Minibinder variants against very short patch repair endonuclease

The target was very short patch repair endonuclease from Pseudomonadota.

Target sequence: MPVPSSAVSRRMARTRGKDNPRERELRSALHRQGLRFRIHYAIPGTKRSIDIAFTKWRLAVFCDGCFWHGCPIHATTPKTNQEWWKDKIATNKARDLDTDSRLTSAGWQVLRIWEHVTVDDAIALIRSQLQQISAREPARAQRANER

Starting binder: GKEEVLELAEAVAEAETKEEMANLISQVLNLANEISDAGKETGFLEPLVSLMIYLEELLKNLDNPEKREETYEKAREVVREVEAA

The predicted pose of the binder on its target:
Amino acid sequence: MPVPSSAVSRRMARTRGKDNPRERELRSALHRQGLRFRIHYAIPGTKRSIDIAFTKWRLAVFCDGCFWHGCPIHATTPKTNQEWWKDKIATNKARDLDTDSRLTSAGWQVLRIWEHVTVDDAIALIRSQLQQISAREPARAQRANER
Amino acid sequence: GKEEVLELAEAVAEAETKEEMANLISQVLNLANEISDAGKETGFLEPLVSLMIYLEELLKNLDNPEKREETYEKAREVVREVEAA
Repeated sequence: MPVPSSAVSRRMARTRGKDNPRERELRSALHRQGLRFRIHYAIPGTKRSIDIAFTKWRLAVFCDGCFWHGCPIHATTPKTNQEWWKDKIATNKARDLDTDSRLTSAGWQVLRIWEHVTVDDAIALIRSQLQQISAREPARAQRANER
Repeated sequence: GKEEVLELAEAVAEAETKEEMANLISQVLNLANEISDAGKETGFLEPLVSLMIYLEELLKNLDNPEKREETYEKAREVVREVEAA
């Protein structure tokens, strides 16, 4: 039962793998809206996953943190280590583009929502996108014998 | 806040295993996003970037104790800077 006094041991004792609280809150709210989705849905050929996947509609939702994905409102360039930081942001953006490309090639729509967006606004964005997909793809909801 | 940044900096100076370093990377990433999203205490973003760099250095030098000790000293400087803030 040792929670040793060392800082590294205390940080290791924190729950590993627990979802970020904003993402968890968003998922709970989506569920209360009666929406069906999968979480951490694996992307074939990569070690990456979709944060919230609406598989019926092929909508992939990602919750992007403002600092490491370069949010246009909150991105603050540090005064030191700027070259390292710029390279890190560029790497993350390139990874995001590759992920998006893989998903769109597989027939998915991709929606990236900044974590600074409120849960209510995030839900509105998601529902708006689902409605647009539904309007464009009526065959997914009404196949066979239509016309 | 300051206390969580300080504890992370102290933990980086103590990290010995690949598993510890990877776990701390995750925690630094999450805290930097939280601070940035809140728009408050953004002065602590600088030390978090430094800690990320040092964790990556530690991972590159798992089999070079002398280089890791240089990195630990840099992490201890972050501890002192955060305490003074």

All structures and binding outcomes here were computed, and none was measured.

E20D, in helix 2 of the binder, was predicted to be neutral. Aspartate kept the negative charge on a shorter side chain and still lay against target V8 and M12, as glutamate had. Elsewhere, some contacts with target R10 and R11 gave way, while hydrogen bonds formed to the backbone of target C66 and T80. The starting design remained the running best.

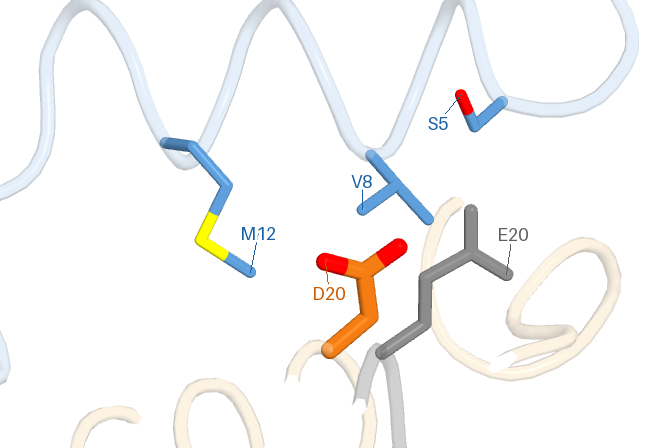
E20D beside target S5, V8 and M12, with the old side chain in gray, the new one in orange and target residues in blue. These views use one predicted model apiece and draw its polar contacts as dashes; the discussion ignores those that don't recur across predictions.

L8W, in helix 1, ranked far worse and was dropped. The leucine had rested against target R11, whereas the tryptophan variant could not be placed reliably on the target. The bulky indole may not have fitted the space that leucine occupied, though there was no dependable structure to confirm this.

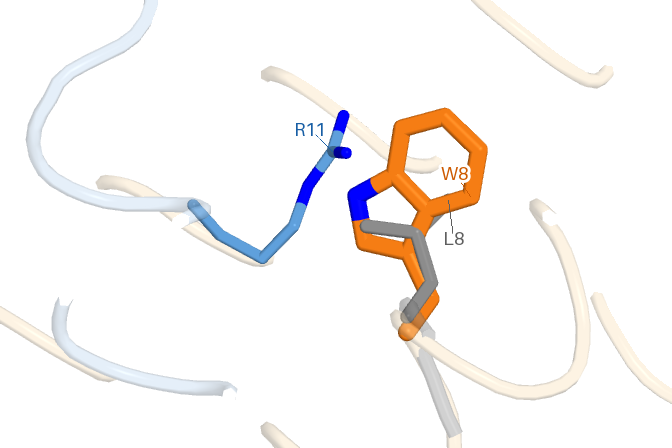
L8W shown with target R11.

N23Y, in helix 2, was strongly disfavored by the calculation and was not kept. Asparagine had made contact with target M12. With tyrosine the binding mode became uncertain, so crowding by the larger ring was only a possible explanation.

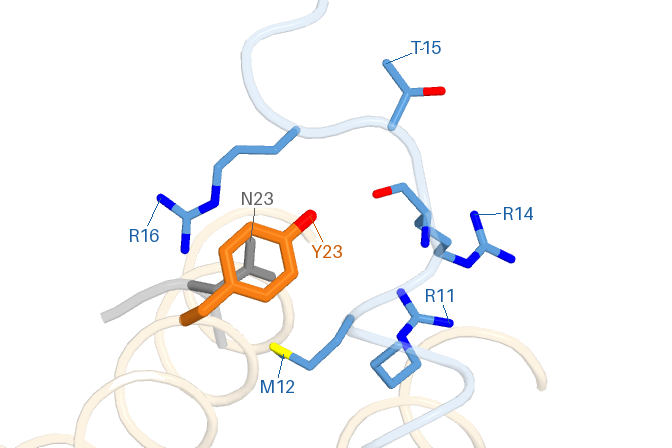
N23Y laid onto the earlier design's pose, near target R11, M12, R14, T15 and R16.

E56D, in helix 3, underperformed in silico and was set aside. Glutamate had lain against target W84, hydrogen-bonded to it and formed a salt bridge with target K88. The variant gave no trustworthy pose. Since the charge was unchanged, the result suggested that the extra reach of glutamate mattered here.

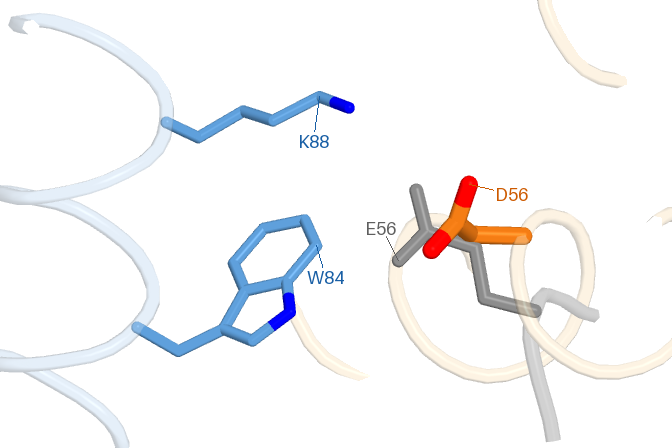
E56D next to target W84 and K88.

D37I, in helix 2, ranked far better and became the running best. Aspartate had hydrogen-bonded to the backbone of target C66, but it also held a negative charge close to target E115. Isoleucine gave up that bond, stayed against C66 and E115, and reached target R22 and H116 as well. Nearby, binder N30 gained contact with target N20. Relief of charge repulsion and broader nonpolar packing probably both contributed.

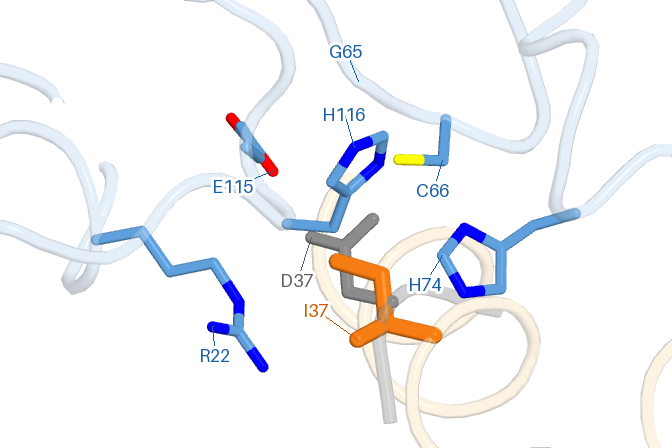
D37I among target R22, C66, E115 and H116.

With L29E, also in helix 2, the modelled interface improved, and L29E/D37I became the running best. Both leucine and glutamate lay against target W68 and hydrogen-bonded to it through the binder backbone, a bond that needs no particular side chain. These unchanged contacts did not explain the gain.

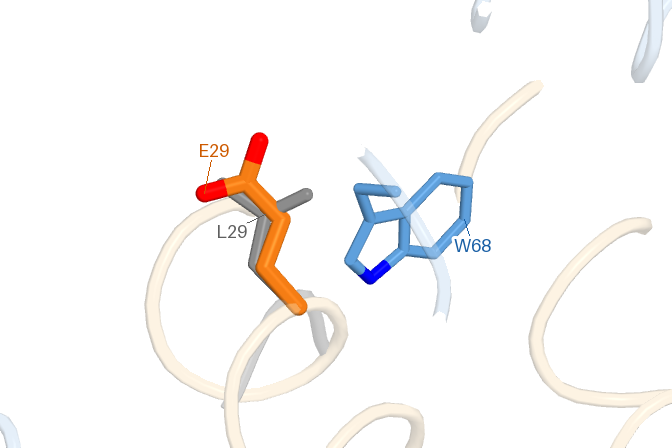
L29E alongside target W68.

S26Y, in helix 2, ranked about level with the running best and was not retained. Tyrosine leaned on target K18 just as serine had, so the ring found no new partner. In helix 1, binder E10 and E14 lost their packing against target R10, while binder E4 and E7 formed salt bridges with target R11 and R10, respectively.

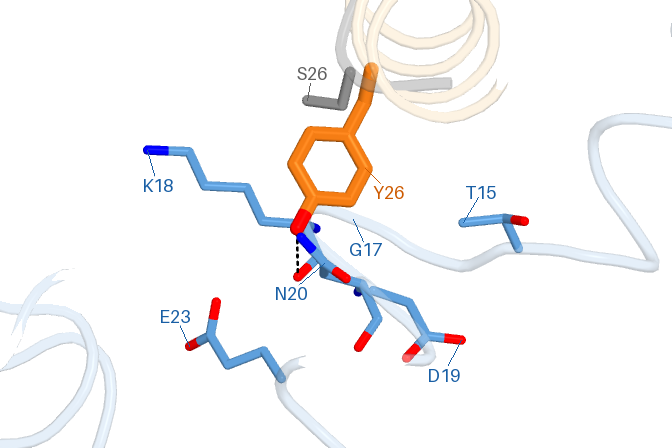
S26Y with target K18 and its neighbors G17, D19 and N20.

A15V, in the loop after helix 1, made no appreciable difference in silico, and alanine stayed. The old side chain had only grazed target R14, and the new one only grazed target V8. The position seemed too peripheral for a little extra nonpolar surface to count.

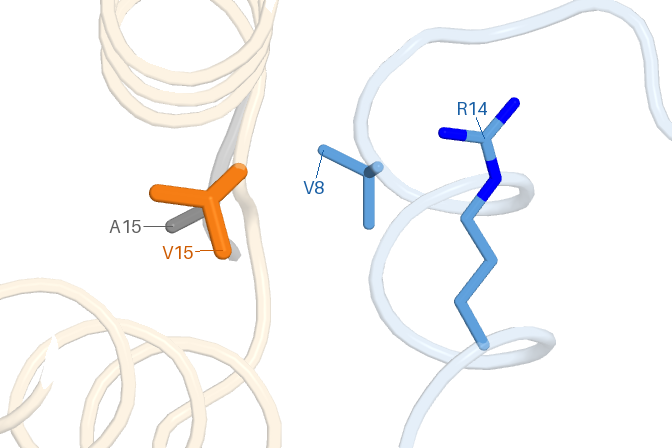
A15V shown with target V8 and R14.

L24Y, in helix 2, was predicted to be neutral and was not carried forward. In the running best, leucine sat against target A13 and R14. Tyrosine kept the R14 contact and added a hydrogen bond to it, but no longer met A13. A polar bond that competes with water often adds little, and here it may simply have offset the lost packing.

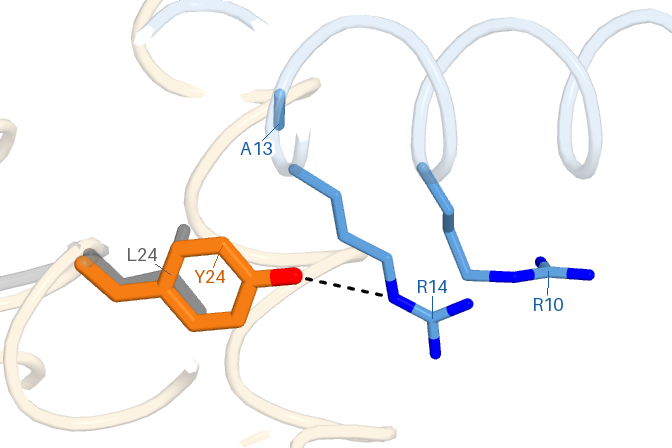
L24Y near target R10, A13 and R14.

Q27S, further along helix 2, was neither favored nor disfavored, leaving the running best as it was. Glutamine had hydrogen-bonded to target R16 and to the backbone of target A13, lying against both residues. The much shorter serine merely brushed target M12, G17 and K18. The glutamine bonds therefore appeared to be dispensable.

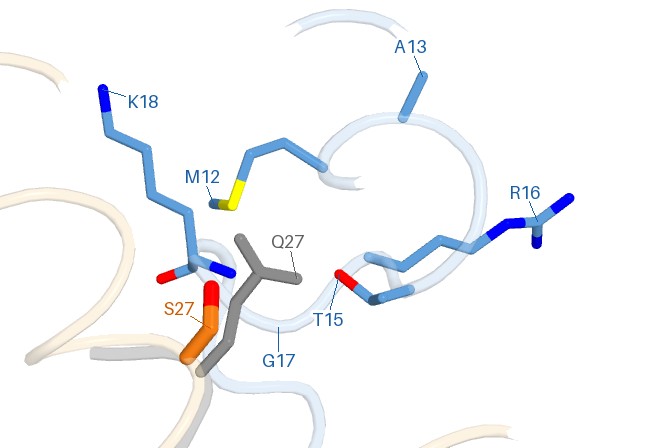
Q27S with target M12, A13, R16, G17 and K18.

The charge reversal E20K ranked about the same as the running best and was not adopted. By this stage binder E20 lay against target R14 and formed a salt bridge with it. Lysine made no lasting contact with the target. Its flexible side chain could presumably avoid the arginine, and the salt bridge seemed to add little to predicted binding.

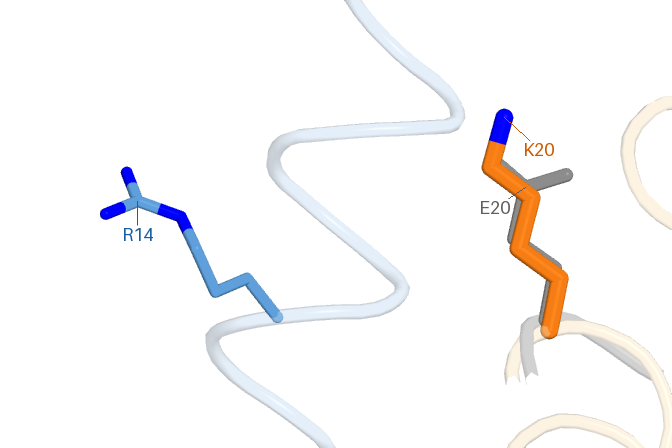
E20K shown with target R14.

N33I, in helix 2, was predicted to be deleterious and was discarded. Asparagine had sat against target G65 and hydrogen-bonded to the backbone of target C66 and F67. Isoleucine touched target G65 and W68, but its hydrocarbon side chain could not supply those bonds, which probably left backbone polar groups without a partner. The residue favored at binder position 37 thus did not suit a site one helical turn away.

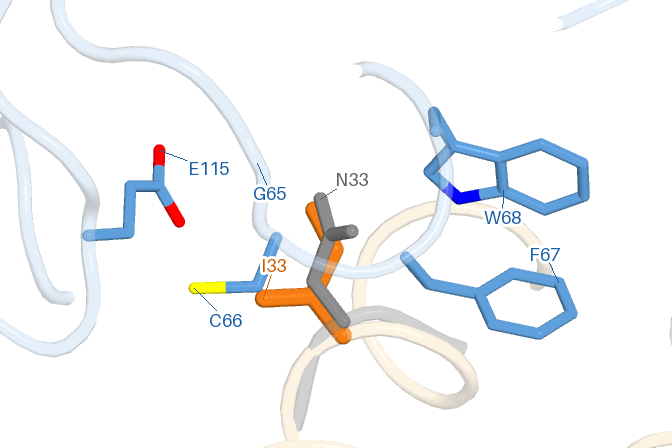
N33I beside target G65, C66, F67 and W68.

A22W, in helix 2, left the ranking essentially unchanged and was not kept. Alanine had been only marginally in touch with target K18, and tryptophan found no consistent partner on the target. The added bulk apparently lay outside the interface.

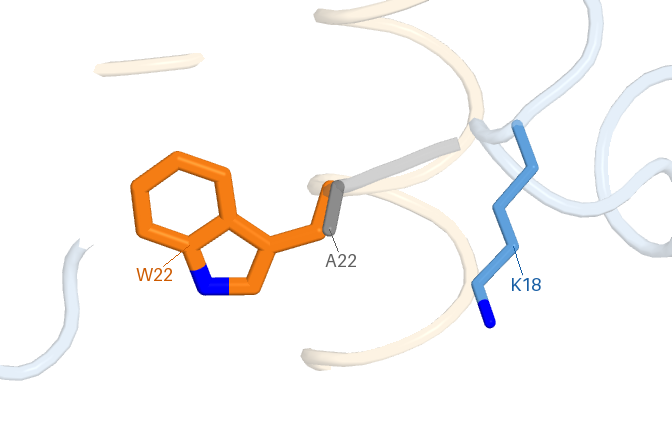
A22W shown with target K18.

E20D, now made on L29E/D37I, was again predicted to be neutral, and glutamate stayed. Aspartate lost the packing and salt bridge with target R14 and only skimmed target M12. The pose shifted, with binder E14 meeting target V8 and R11 and binder Q27 bonding to target T15. These alternative contacts may have made up for the loss.

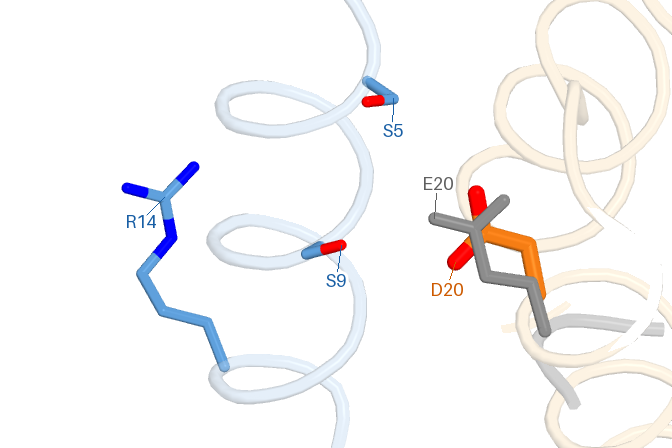
E20D with target S5, S9 and R14.

E46D, in helix 3, was favored by the calculation, making L29E/D37I/E46D the running best. Like glutamate, aspartate lay against target P78 and K79 and hydrogen-bonded to the backbone of K79 and T80, although a further bond to T80 disappeared. Binder N30 also gained a hydrogen bond to target N20. The shorter side chain may have held its carboxylate against this loop at less cost in flexibility, but the contacts alone did not settle the reason.

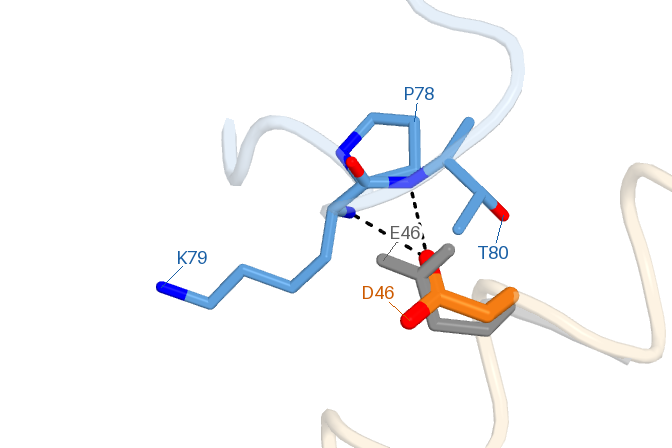
E46D next to target P78, K79 and T80.

With V49M, in helix 3, the modelled interface deteriorated, so valine was retained. Valine had nestled among target F67, P78 and W84. Methionine kept P78 and W84 and extended to target N81 and W85, but it lost F67 and the pose moved. A compact, branched side chain seemed to fit this aromatic patch better than a long one.

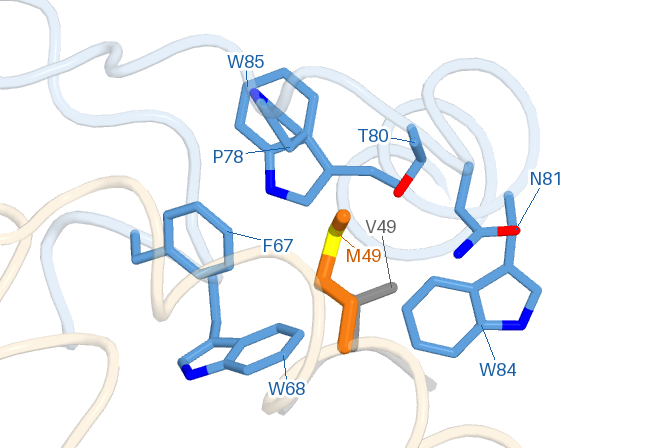
V49M among target F67, P78, N81, W84 and W85.

A11K, in helix 1, performed on a par with the running best in silico and was not taken further. Alanine had been at the very edge of contact with target R10, A13 and R14, and lysine engaged nothing steadily. Binder E7 lost its salt bridge with target R16 at no evident cost, again suggesting that this region was tolerant.

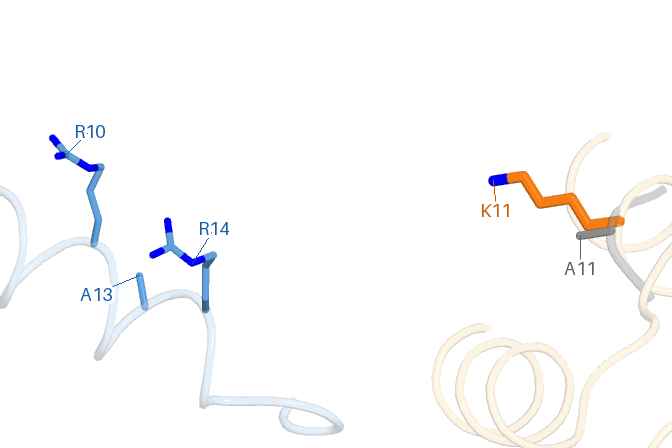
A11K shown with target R10, A13 and R14.

A32M, in helix 2, ranked far worse and was rejected. Alanine had fitted against target F67 and W68. Methionine touched the same rings, but the binder was displaced and helix 1 lost contacts with target R10, A13 and R16. Similar helix 1 losses had occurred in neutral variants, so the likelier cause was that the longer side chain disturbed the close seating of helix 2.

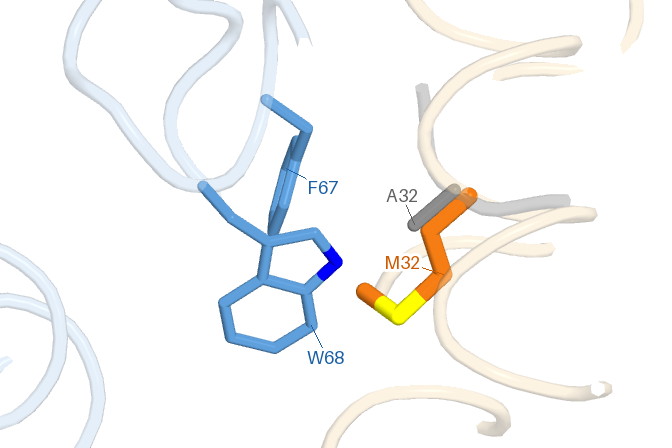
A32M beside target F67 and W68.

The best design overall was L29E/D37I/E46D, which ranked far better than the start and had a confidently predicted interface.

Final binder: GKEEVLELAEAVAEAETKEEMANLISQVENLANEISIAGKETGFLDPLVSLMIYLEELLKNLDNPEKREETYEKAREVVREVEAA

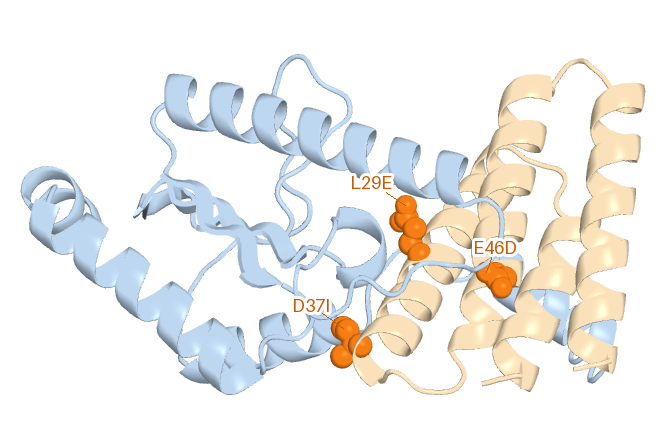
The whole final complex, with the target in pale blue, the binder in pale orange and the side chains of L29E/D37I/E46D as orange spheres.

The predictions favored a binder that seated helices 2 and 3 closely against target F67, W68 and W84. That meant a small alanine at binder position 32 and a compact valine at 49, with methionine disfavored at both. At binder position 37, beside target C66, E115 and H116, nonpolar isoleucine was much preferred to acidic aspartate. Glutamate was preferred to leucine at 29, for reasons that remained unclear.

Around this center, the calculation favored polar side chains of suitable length: asparagine at binder position 33 for the backbone of target C66 and F67, aspartate at 46 for the backbone of target K79 and T80, and glutamate at 56 to reach target W84 and K88. Shortening glutamate to aspartate was predicted to be beneficial at 46, neutral at 20 and deleterious at 56, so length had to be judged site by site.

Binder positions 11, 15, 20, 22, 24, 26 and 27, near the target's N-terminal segment, tolerated the changes tried but gained nothing from them. The predictions argued against large aromatics at binder positions 8 and 23, a negative charge next to target E115, extra bulk against the target's aromatic patch, and a nonpolar side chain in place of the hydrogen-bonding binder N33.